# Mutating a 72-residue minibinder against a PEP-CTERM protein

The target was a PEP-CTERM protein-sorting domain-containing protein from Pseudomonadota.

Target sequence: MTFKKSLAAVSFGLLFAAIAPAQAAVQTYTFSGAIDAGSLLGETYAGSFSFDDAALTGAGAEWLAVDSLSMNFMGSSFTQADAVAPSIAEVGYYDGAFLGLSFSVDTGGEPFSFVTGSFDTSDAFFTTESSSGSLAYAAAVPEPKDWMLMLAGIGLVGVMIERSKRRRV

Starting binder: EEEEEEEELVKEAKEALEEAIENDDVDAAFKVLVEFAKASKAKGGTMSPATRRALSELDGKFELLRRKKKNQ

Predicted structure:
Amino acid sequence: MTFKKSLAAVSFGLLFAAIAPAQAAVQTYTFSGAIDAGSLLGETYAGSFSFDDAALTGAGAEWLAVDSLSMNFMGSSFTQADAVAPSIAEVGYYDGAFLGLSFSVDTGGEPFSFVTGSFDTSDAFFTTESSSGSLAYAAAVPEPKDWMLMLAGIGLVGVMIERSKRRRV
Amino acid sequence: EEEEEEEELVKEAKEALEEAIENDDVDAAFKVLVEFAKASKAKGGTMSPATRRALSELDGKFELLRRKKKNQ
Repeated sequence: MTFKKSLAAVSFGLLFAAIAPAQAAVQTYTFSGAIDAGSLLGETYAGSFSFDDAALTGAGAEWLAVDSLSMNFMGSSFTQADAVAPSIAEVGYYDGAFLGLSFSVDTGGEPFSFVTGSFDTSDAFFTTESSSGSLAYAAAVPEPKDWMLMLAGIGLVGVMIERSKRRRV
Repeated sequence: EEEEEEEELVKEAKEALEEAIENDDVDAAFKVLVEFAKASKAKGGTMSPATRRALSELDGKFELLRRKKKNQ
């Protein structure tokens, strides 16, 4: 006697239009390099960082705060919290092209900085007071399940994304 | 030889960056850094160590400008 459930499903077709494109995603990059000039020749630096790209418009120069960063240099570890105030760890974009990391540390050891590239990462570099080296960045592709969970839970995750723009810790 | 040309590029970039900072113009400031890197790269296809050091100093000032603008 119950047979009128099937037509209600057609009303949900509009929900597909509410699924945002993949612009609101946590991006993860790895980086590595070595000093190729100056006093610290041969020293290596390597790590990873993540950021939420939700604020990215794809037009002009854009700077997104890093949510988390972990790296090693000369036997020490660093995070985004080590950024020399008032600067913060940021990533740069130009017309939607990833430029790399902008991050400076002065913790009493050897001060160092990450400098973004001009239009891409090809001229991005790492520098200290007396040395410098190149950088290679590699994007980590988000797993599809994490991406789908993030879309499905936008209400829950949206609050966490907003917190990461201000301060995560 | 190339160091002397790089010093002139740095001097010009610093003056232009200071002007952009005085105007609180983040886009102009970034363009200064971009033009400096392009001019340096065009000379040898890669950025020299001396140019990297100079650009890092300029980028530090640019970071502070970006930070100031973000807080406003």

All structures and binding changes here were predicted by computer, not measured.

## 1. Position 38

The first design put isoleucine in place of Lys38, a helix 2 residue that lay against the target's Phe119. With this mutation, contact with the target was predicted to weaken greatly, so the starting binder remained the reference. No reliable bound arrangement emerged. Perhaps lysine's flexible chain fitted along the ring in a way that branched isoleucine could not.

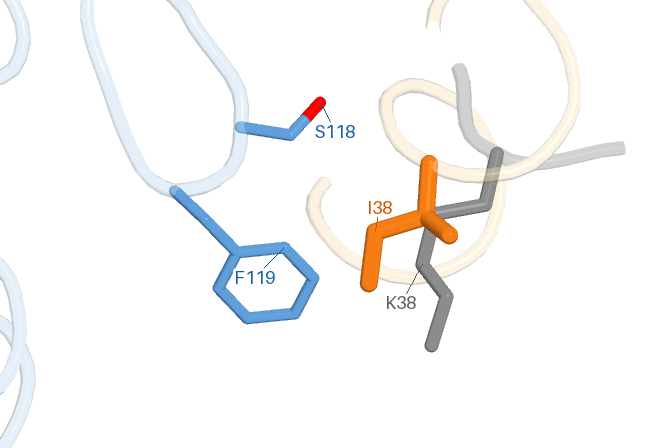
Isoleucine in place of Lys38, overlaid on the reference pose near target Ser118 and Phe119, with the old side chain gray, the new one orange and target residues blue. Each close-up shows one of several predicted models, with close polar atoms joined by dashes; only those that persist from model to model count as bonds in the text.

## 2. Positions 52, 56 and 66

Helix 3 received asparagine in place of Arg52, methionine in place of Ser56 and leucine in place of Arg66. Arg52 had formed a salt bridge with target Asp36, hydrogen-bonded to Ser132 and touched Gly133 and Phe125, a ring Ser56 also met. Arg66 had rested on target Trp63, paired with Glu90 and hydrogen-bonded to Ser102.

Incorporating all three was expected to reduce affinity sharply, and they were dropped. The binder could not be placed with confidence. Losing both salt bridges was a plausible cause, though the mutations' effects could not be separated here.

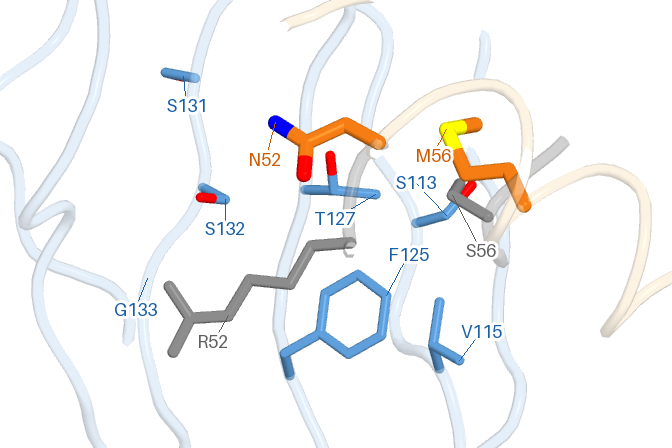
Asparagine in place of Arg52 and methionine in place of Ser56, near target Phe125, Ser132 and Gly133.

## 3. Position 66

Leucine in place of Arg66 was then tried alone, at the site facing target Trp63, Glu90 and Ser102. The modelled complex was far less stable, and the reference stood. Although the pose was uncertain, this mutation sufficed for a large loss, probably because leucine could supply neither a positive charge nor a side-chain hydrogen bond.

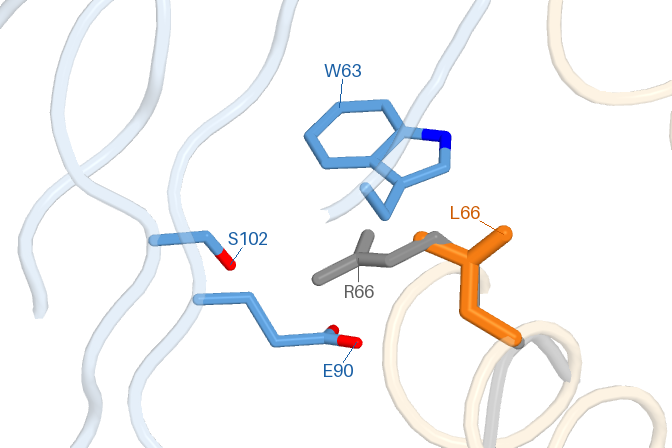
Leucine in place of Arg66, overlaid on the reference pose near target Trp63, Glu90 and Ser102.

## 4. Positions 49, 52 and 59

This design combined asparagine in place of Pro49, glutamate in place of Arg52 and histidine in place of Asp59. On the target, Pro49 had touched Ala37, Arg52 had paired with Asp36, and Asp59 had met Val115.

Carrying these, the binder had a much weaker predicted interaction than the reference and was set aside. It found no dependable pose. Glutamate might have repelled target Asp36, but either accompanying mutation could have contributed.

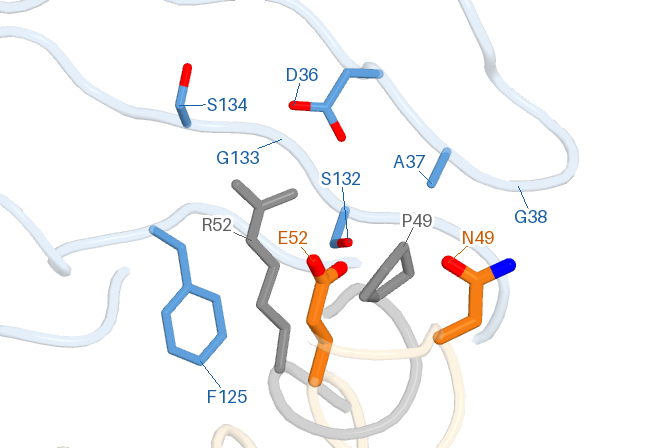
Glutamate in place of Arg52 and asparagine in place of Pro49, overlaid on the reference pose near target Asp36, Ala37 and Phe125.

## 5. Position 53

Leucine went in place of Arg53, which only grazed target Glu129 from helix 3. Predicted binding afterwards was weaker, so arginine stayed. Leucine brushed target Thr127, Thr128 and Glu129, while binder Val34 lost contact with target Phe119. This polar edge may have suited a positive charge better, since electrostatic attraction does not require tight packing.

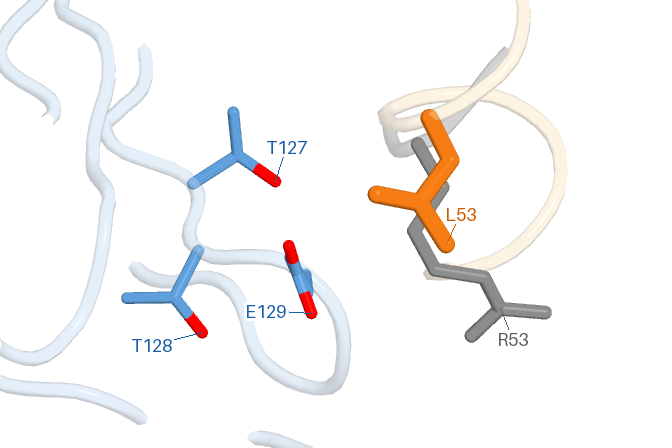
Leucine in place of Arg53, near target Thr127, Thr128 and Glu129.

## 6. Position 55

Next came serine in place of Leu55, a helix 3 residue resting on target Phe125. Upon this mutation, the complex was predicted to form less readily, and the reference was kept.

Serine still reached that ring, and binder Phe30 and the Leu33 backbone gained contacts with target Ser118. However, binder Val34 and Leu64 parted from target Phe119 and Pro86, respectively. A short polar side chain probably covered target Phe125 less well.

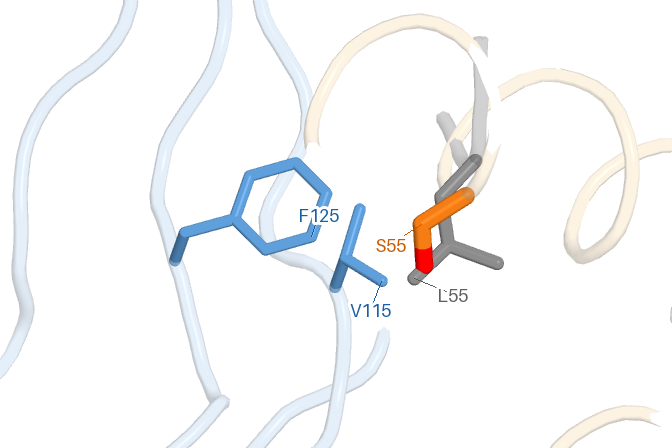
Serine in place of Leu55, near target Val115 and Phe125.

## 7. Positions 30, 52 and 59

The mutations were methionine in place of Phe30, phenylalanine in place of Arg52 and leucine in place of Asp59. Phe30, on helix 2, had nestled among target Ala61, Trp63, Tyr94 and Leu99. Arg52 had engaged target Asp36 and Phe125, and Asp59 target Val115.

When these were applied, computed contact with the target weakened severely, and none was retained. The binding geometry was unresolved. Removing both a well-packed ring and a salt bridge could have explained the loss.

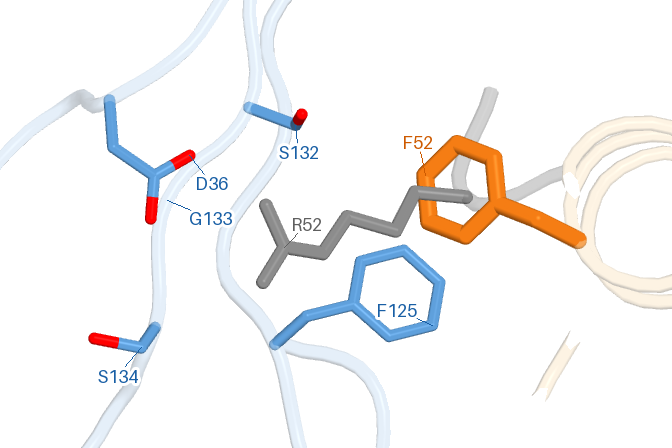
Phenylalanine in place of Arg52, near target Asp36, Phe125 and Ser132.

## 8. Positions 30, 52 and 64

Here the binder took serine in place of Phe30, methionine in place of Arg52 and methionine in place of Leu64. The originals had contacted the target's Trp63 patch, Asp36 region and Pro86, respectively.

Incorporating them cut predicted affinity steeply, leaving the reference unchanged. No convincing complex resulted. Serine was probably too small for the hydrophobic patch, and methionine lacked arginine's charge. Still, neither Phe30 nor Arg52 had been mutated alone.

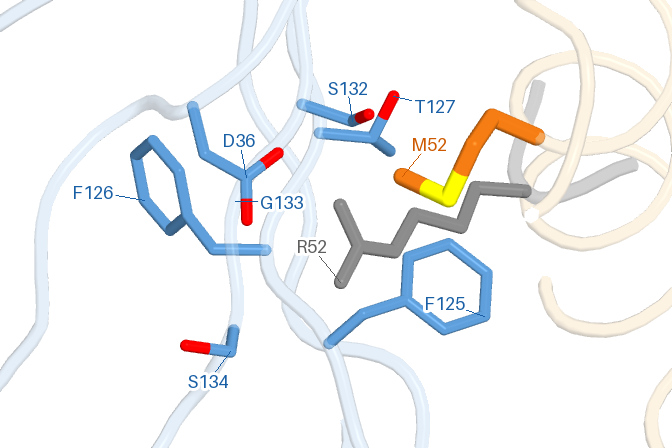
Methionine in place of Arg52, overlaid on the reference pose near target Asp36, Phe125 and Ser132.

## 9. Position 37

Valine went in place of the binder's Ala37, which lightly touched target Ser118 and Asp123 from helix 2. With valine, the complex was predicted to be more stable, and this design became the reference.

Valine also only skimmed those residues, and binder Lys41 lost its hydrogen bond to target Ser122. The extra bulk may have filled some space, but the contacts did not explain the gain.

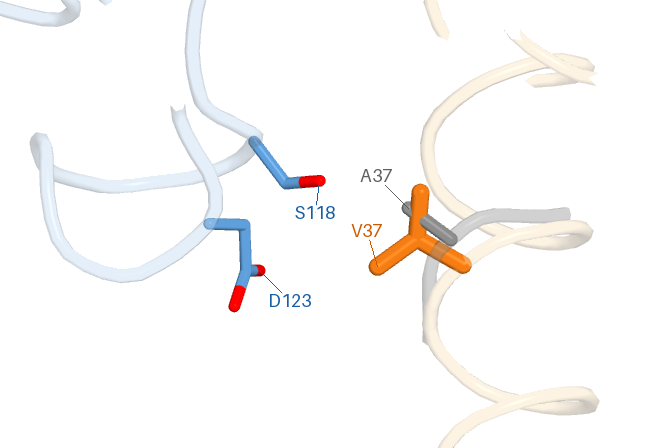
Valine in place of binder Ala37, near target Ser118 and Asp123.

## 10. Position 62

This design had valine in place of Phe62, a helix 3 ring lying against target Trp63. Carrying it, the binder formed a weaker modelled interaction than the reference, so phenylalanine stayed.

Val62 made no consistent target contact. Binder Arg52 also lost its packing against target Ser132, and Arg66 its hydrogen bond to target Ser102, although binder Val37 and Lys41 gained contacts. Valine was likely too short to replace the ring-to-ring interaction.

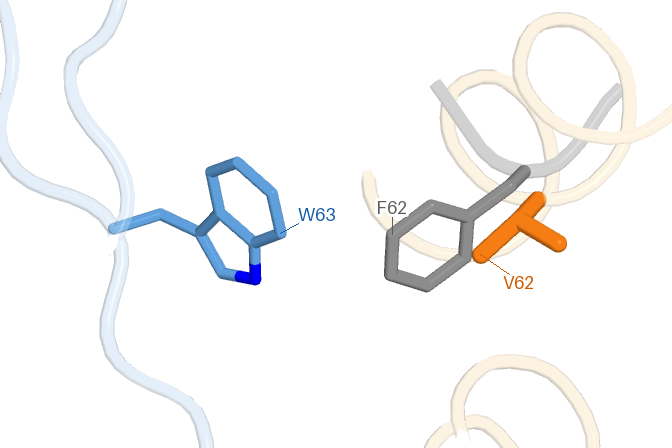
Valine in place of Phe62, beside target Trp63.

## 11. Position 41

Tyrosine went in place of Lys41 on helix 2, which in the current reference touched target Asp123 and formed a salt bridge with it. Computed binding afterwards was far weaker, and the mutation was discarded. With no trustworthy pose, the cause was uncertain, but a bulky neutral ring seemed a poor substitute for a flexible cation beside aspartate.

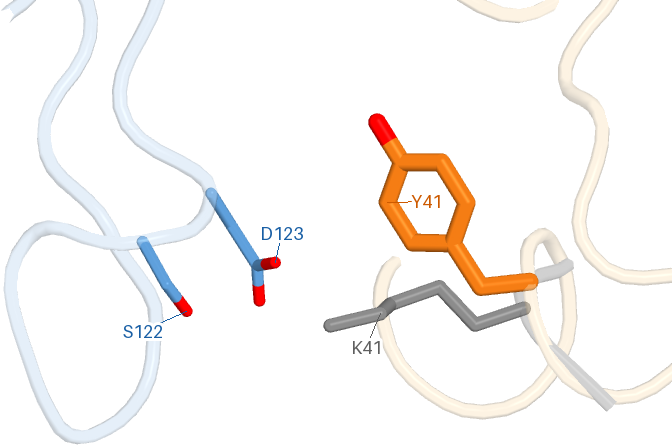
Tyrosine in place of Lys41, overlaid on the reference pose near target Ser122 and Asp123.

## 12. Position 34

Arginine went in place of Val34, which sat against target Ser118 and Phe119 from helix 2. Upon this mutation, the complex was expected to form more readily, and Arg34 joined Val37 in the reference.

Arginine kept both contacts, reached target Tyr94 and hydrogen-bonded to the backbone of target Ser118. Binder Val37 now also settled against target Ser118, Phe119 and Asp123. Arginine's length probably let it lie along the aromatic rings while its polar tip anchored to the backbone.

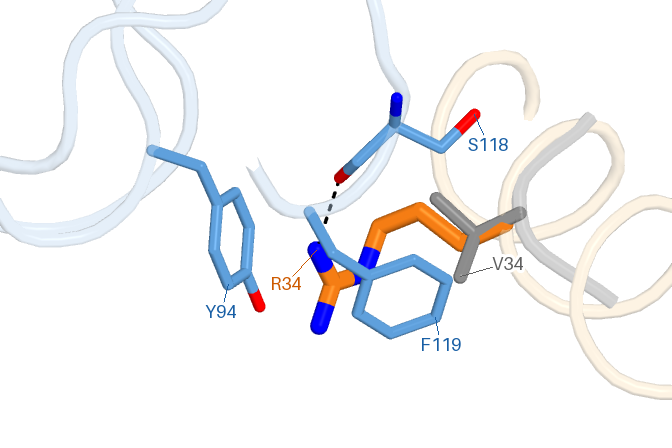
Arginine in place of Val34, near target Tyr94, Ser118 and Phe119.

## 13. Position 63

Helix 3 received glutamine in place of Glu63, which had touched target Ser87 and hydrogen-bonded to Ser104. When it was applied, predicted binding persisted about unchanged, and the reference was retained.

Glutamine leaned on target Trp63 instead. Binder Lys41 regained its bond to target Ser122, while binder Phe30, Leu64 and Arg66 lost their links to target Ser118, Pro86 and Ser102, respectively. The negative charge appeared dispensable.

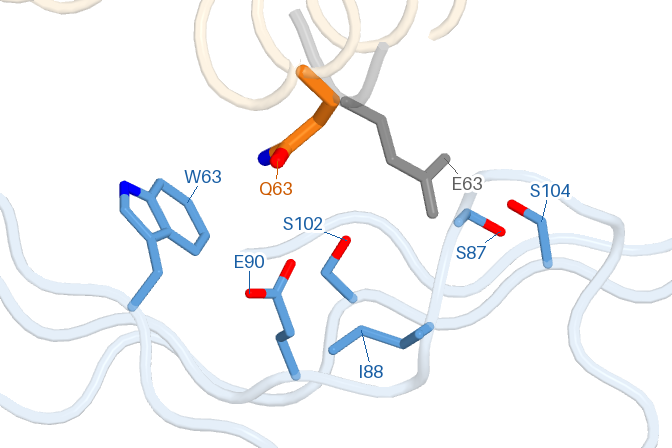
Glutamine in place of Glu63, near target Trp63, Ser87, Glu90 and Ser104.

## 14. Position 62

Tyrosine went in place of Phe62, the ring against target Trp63. Incorporating it left expected affinity about the same, so it was not adopted.

Tyrosine preserved the packing and added a hydrogen bond to that tryptophan, and binder Lys41 bonded to target Ser122. Meanwhile, binder Glu63 left target Ser87 and Ser104 to sit near the like-charged Glu90, and binder Leu64 lost target Pro86. These gains and losses may have cancelled.

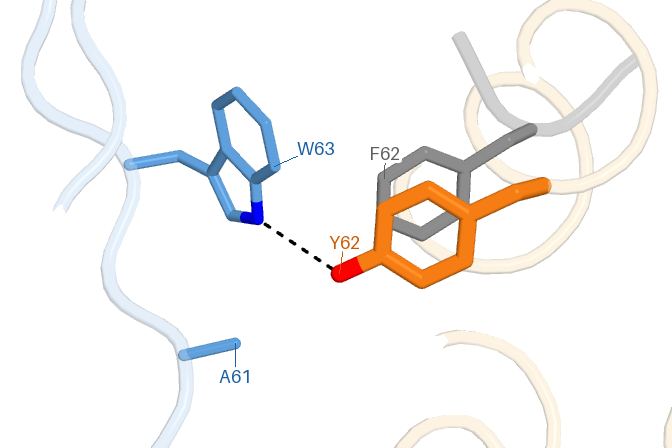
Tyrosine in place of Phe62, near target Ala61 and Trp63.

## 15. Positions 55, 62 and 67

This design combined lysine in place of Leu55, tyrosine in place of Phe62 and isoleucine in place of Arg67. Leu55 had touched target Phe125, and Phe62 target Trp63. Arg67 had lain along the target's Pro86, Ser87 and Ile88 loop, hydrogen-bonding to the proline's backbone.

Carrying all three, the binder formed a stronger predicted interaction than the reference and replaced it.

Lys55 still met target Phe125 and added hydrogen bonds to Ser118 and the Thr116 backbone. Ile67 touched only target Pro86. Tyr62's contacts and the shifts elsewhere repeated those of design 14, where tyrosine alone made little difference. Lysine plausibly helped by combining a long nonpolar stem, which serine had lacked, with a polar tip, but its effect was not isolated.

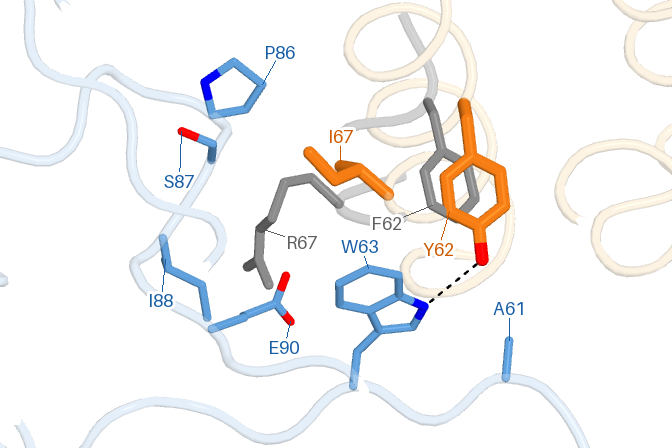
Isoleucine in place of Arg67 and tyrosine in place of Phe62, near target Trp63, Pro86, Ser87 and Ile88.

## What the predictions favored

Design 15 was the best overall, with far stronger predicted binding than the start and a confidently modelled interface. Its mutations were Arg34, Val37, Lys55, Tyr62 and Ile67.

Final binder: EEEEEEEELVKEAKEALEEAIENDDVDAAFKVLREFVKASKAKGGTMSPATRRAKSELDGKYELLRIKKKNQ

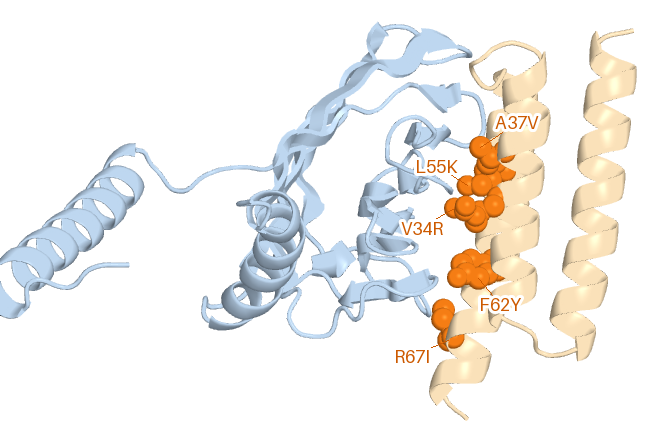
The final complex, with the target pale blue, the binder pale orange and side chains that differ from the start as orange spheres.

The predictions favored aromatic rings around target Trp63: phenylalanine or tyrosine at binder position 62, and probably phenylalanine at 30. They also favored positive binder residues near target acids, namely Arg66 by Glu90, Lys41 by Asp123, Arg53 by Glu129 and probably Arg52 by Asp36. Positions 30 and 52 were only changed in combinations, so their evidence was less direct.

Along the target's Thr116 to Phe119 loop, the preference was for valine at binder position 37 and long side chains with polar tips: Arg34, Lys38 and, tentatively, Lys55. Binder position 63 tolerated glutamine, and 67 accepted isoleucine in combination. The changes to avoid, by these predictions, were shrinking position 55 or 62 and trading the cations at 38, 41, 53 or 66 for hydrophobic or aromatic residues.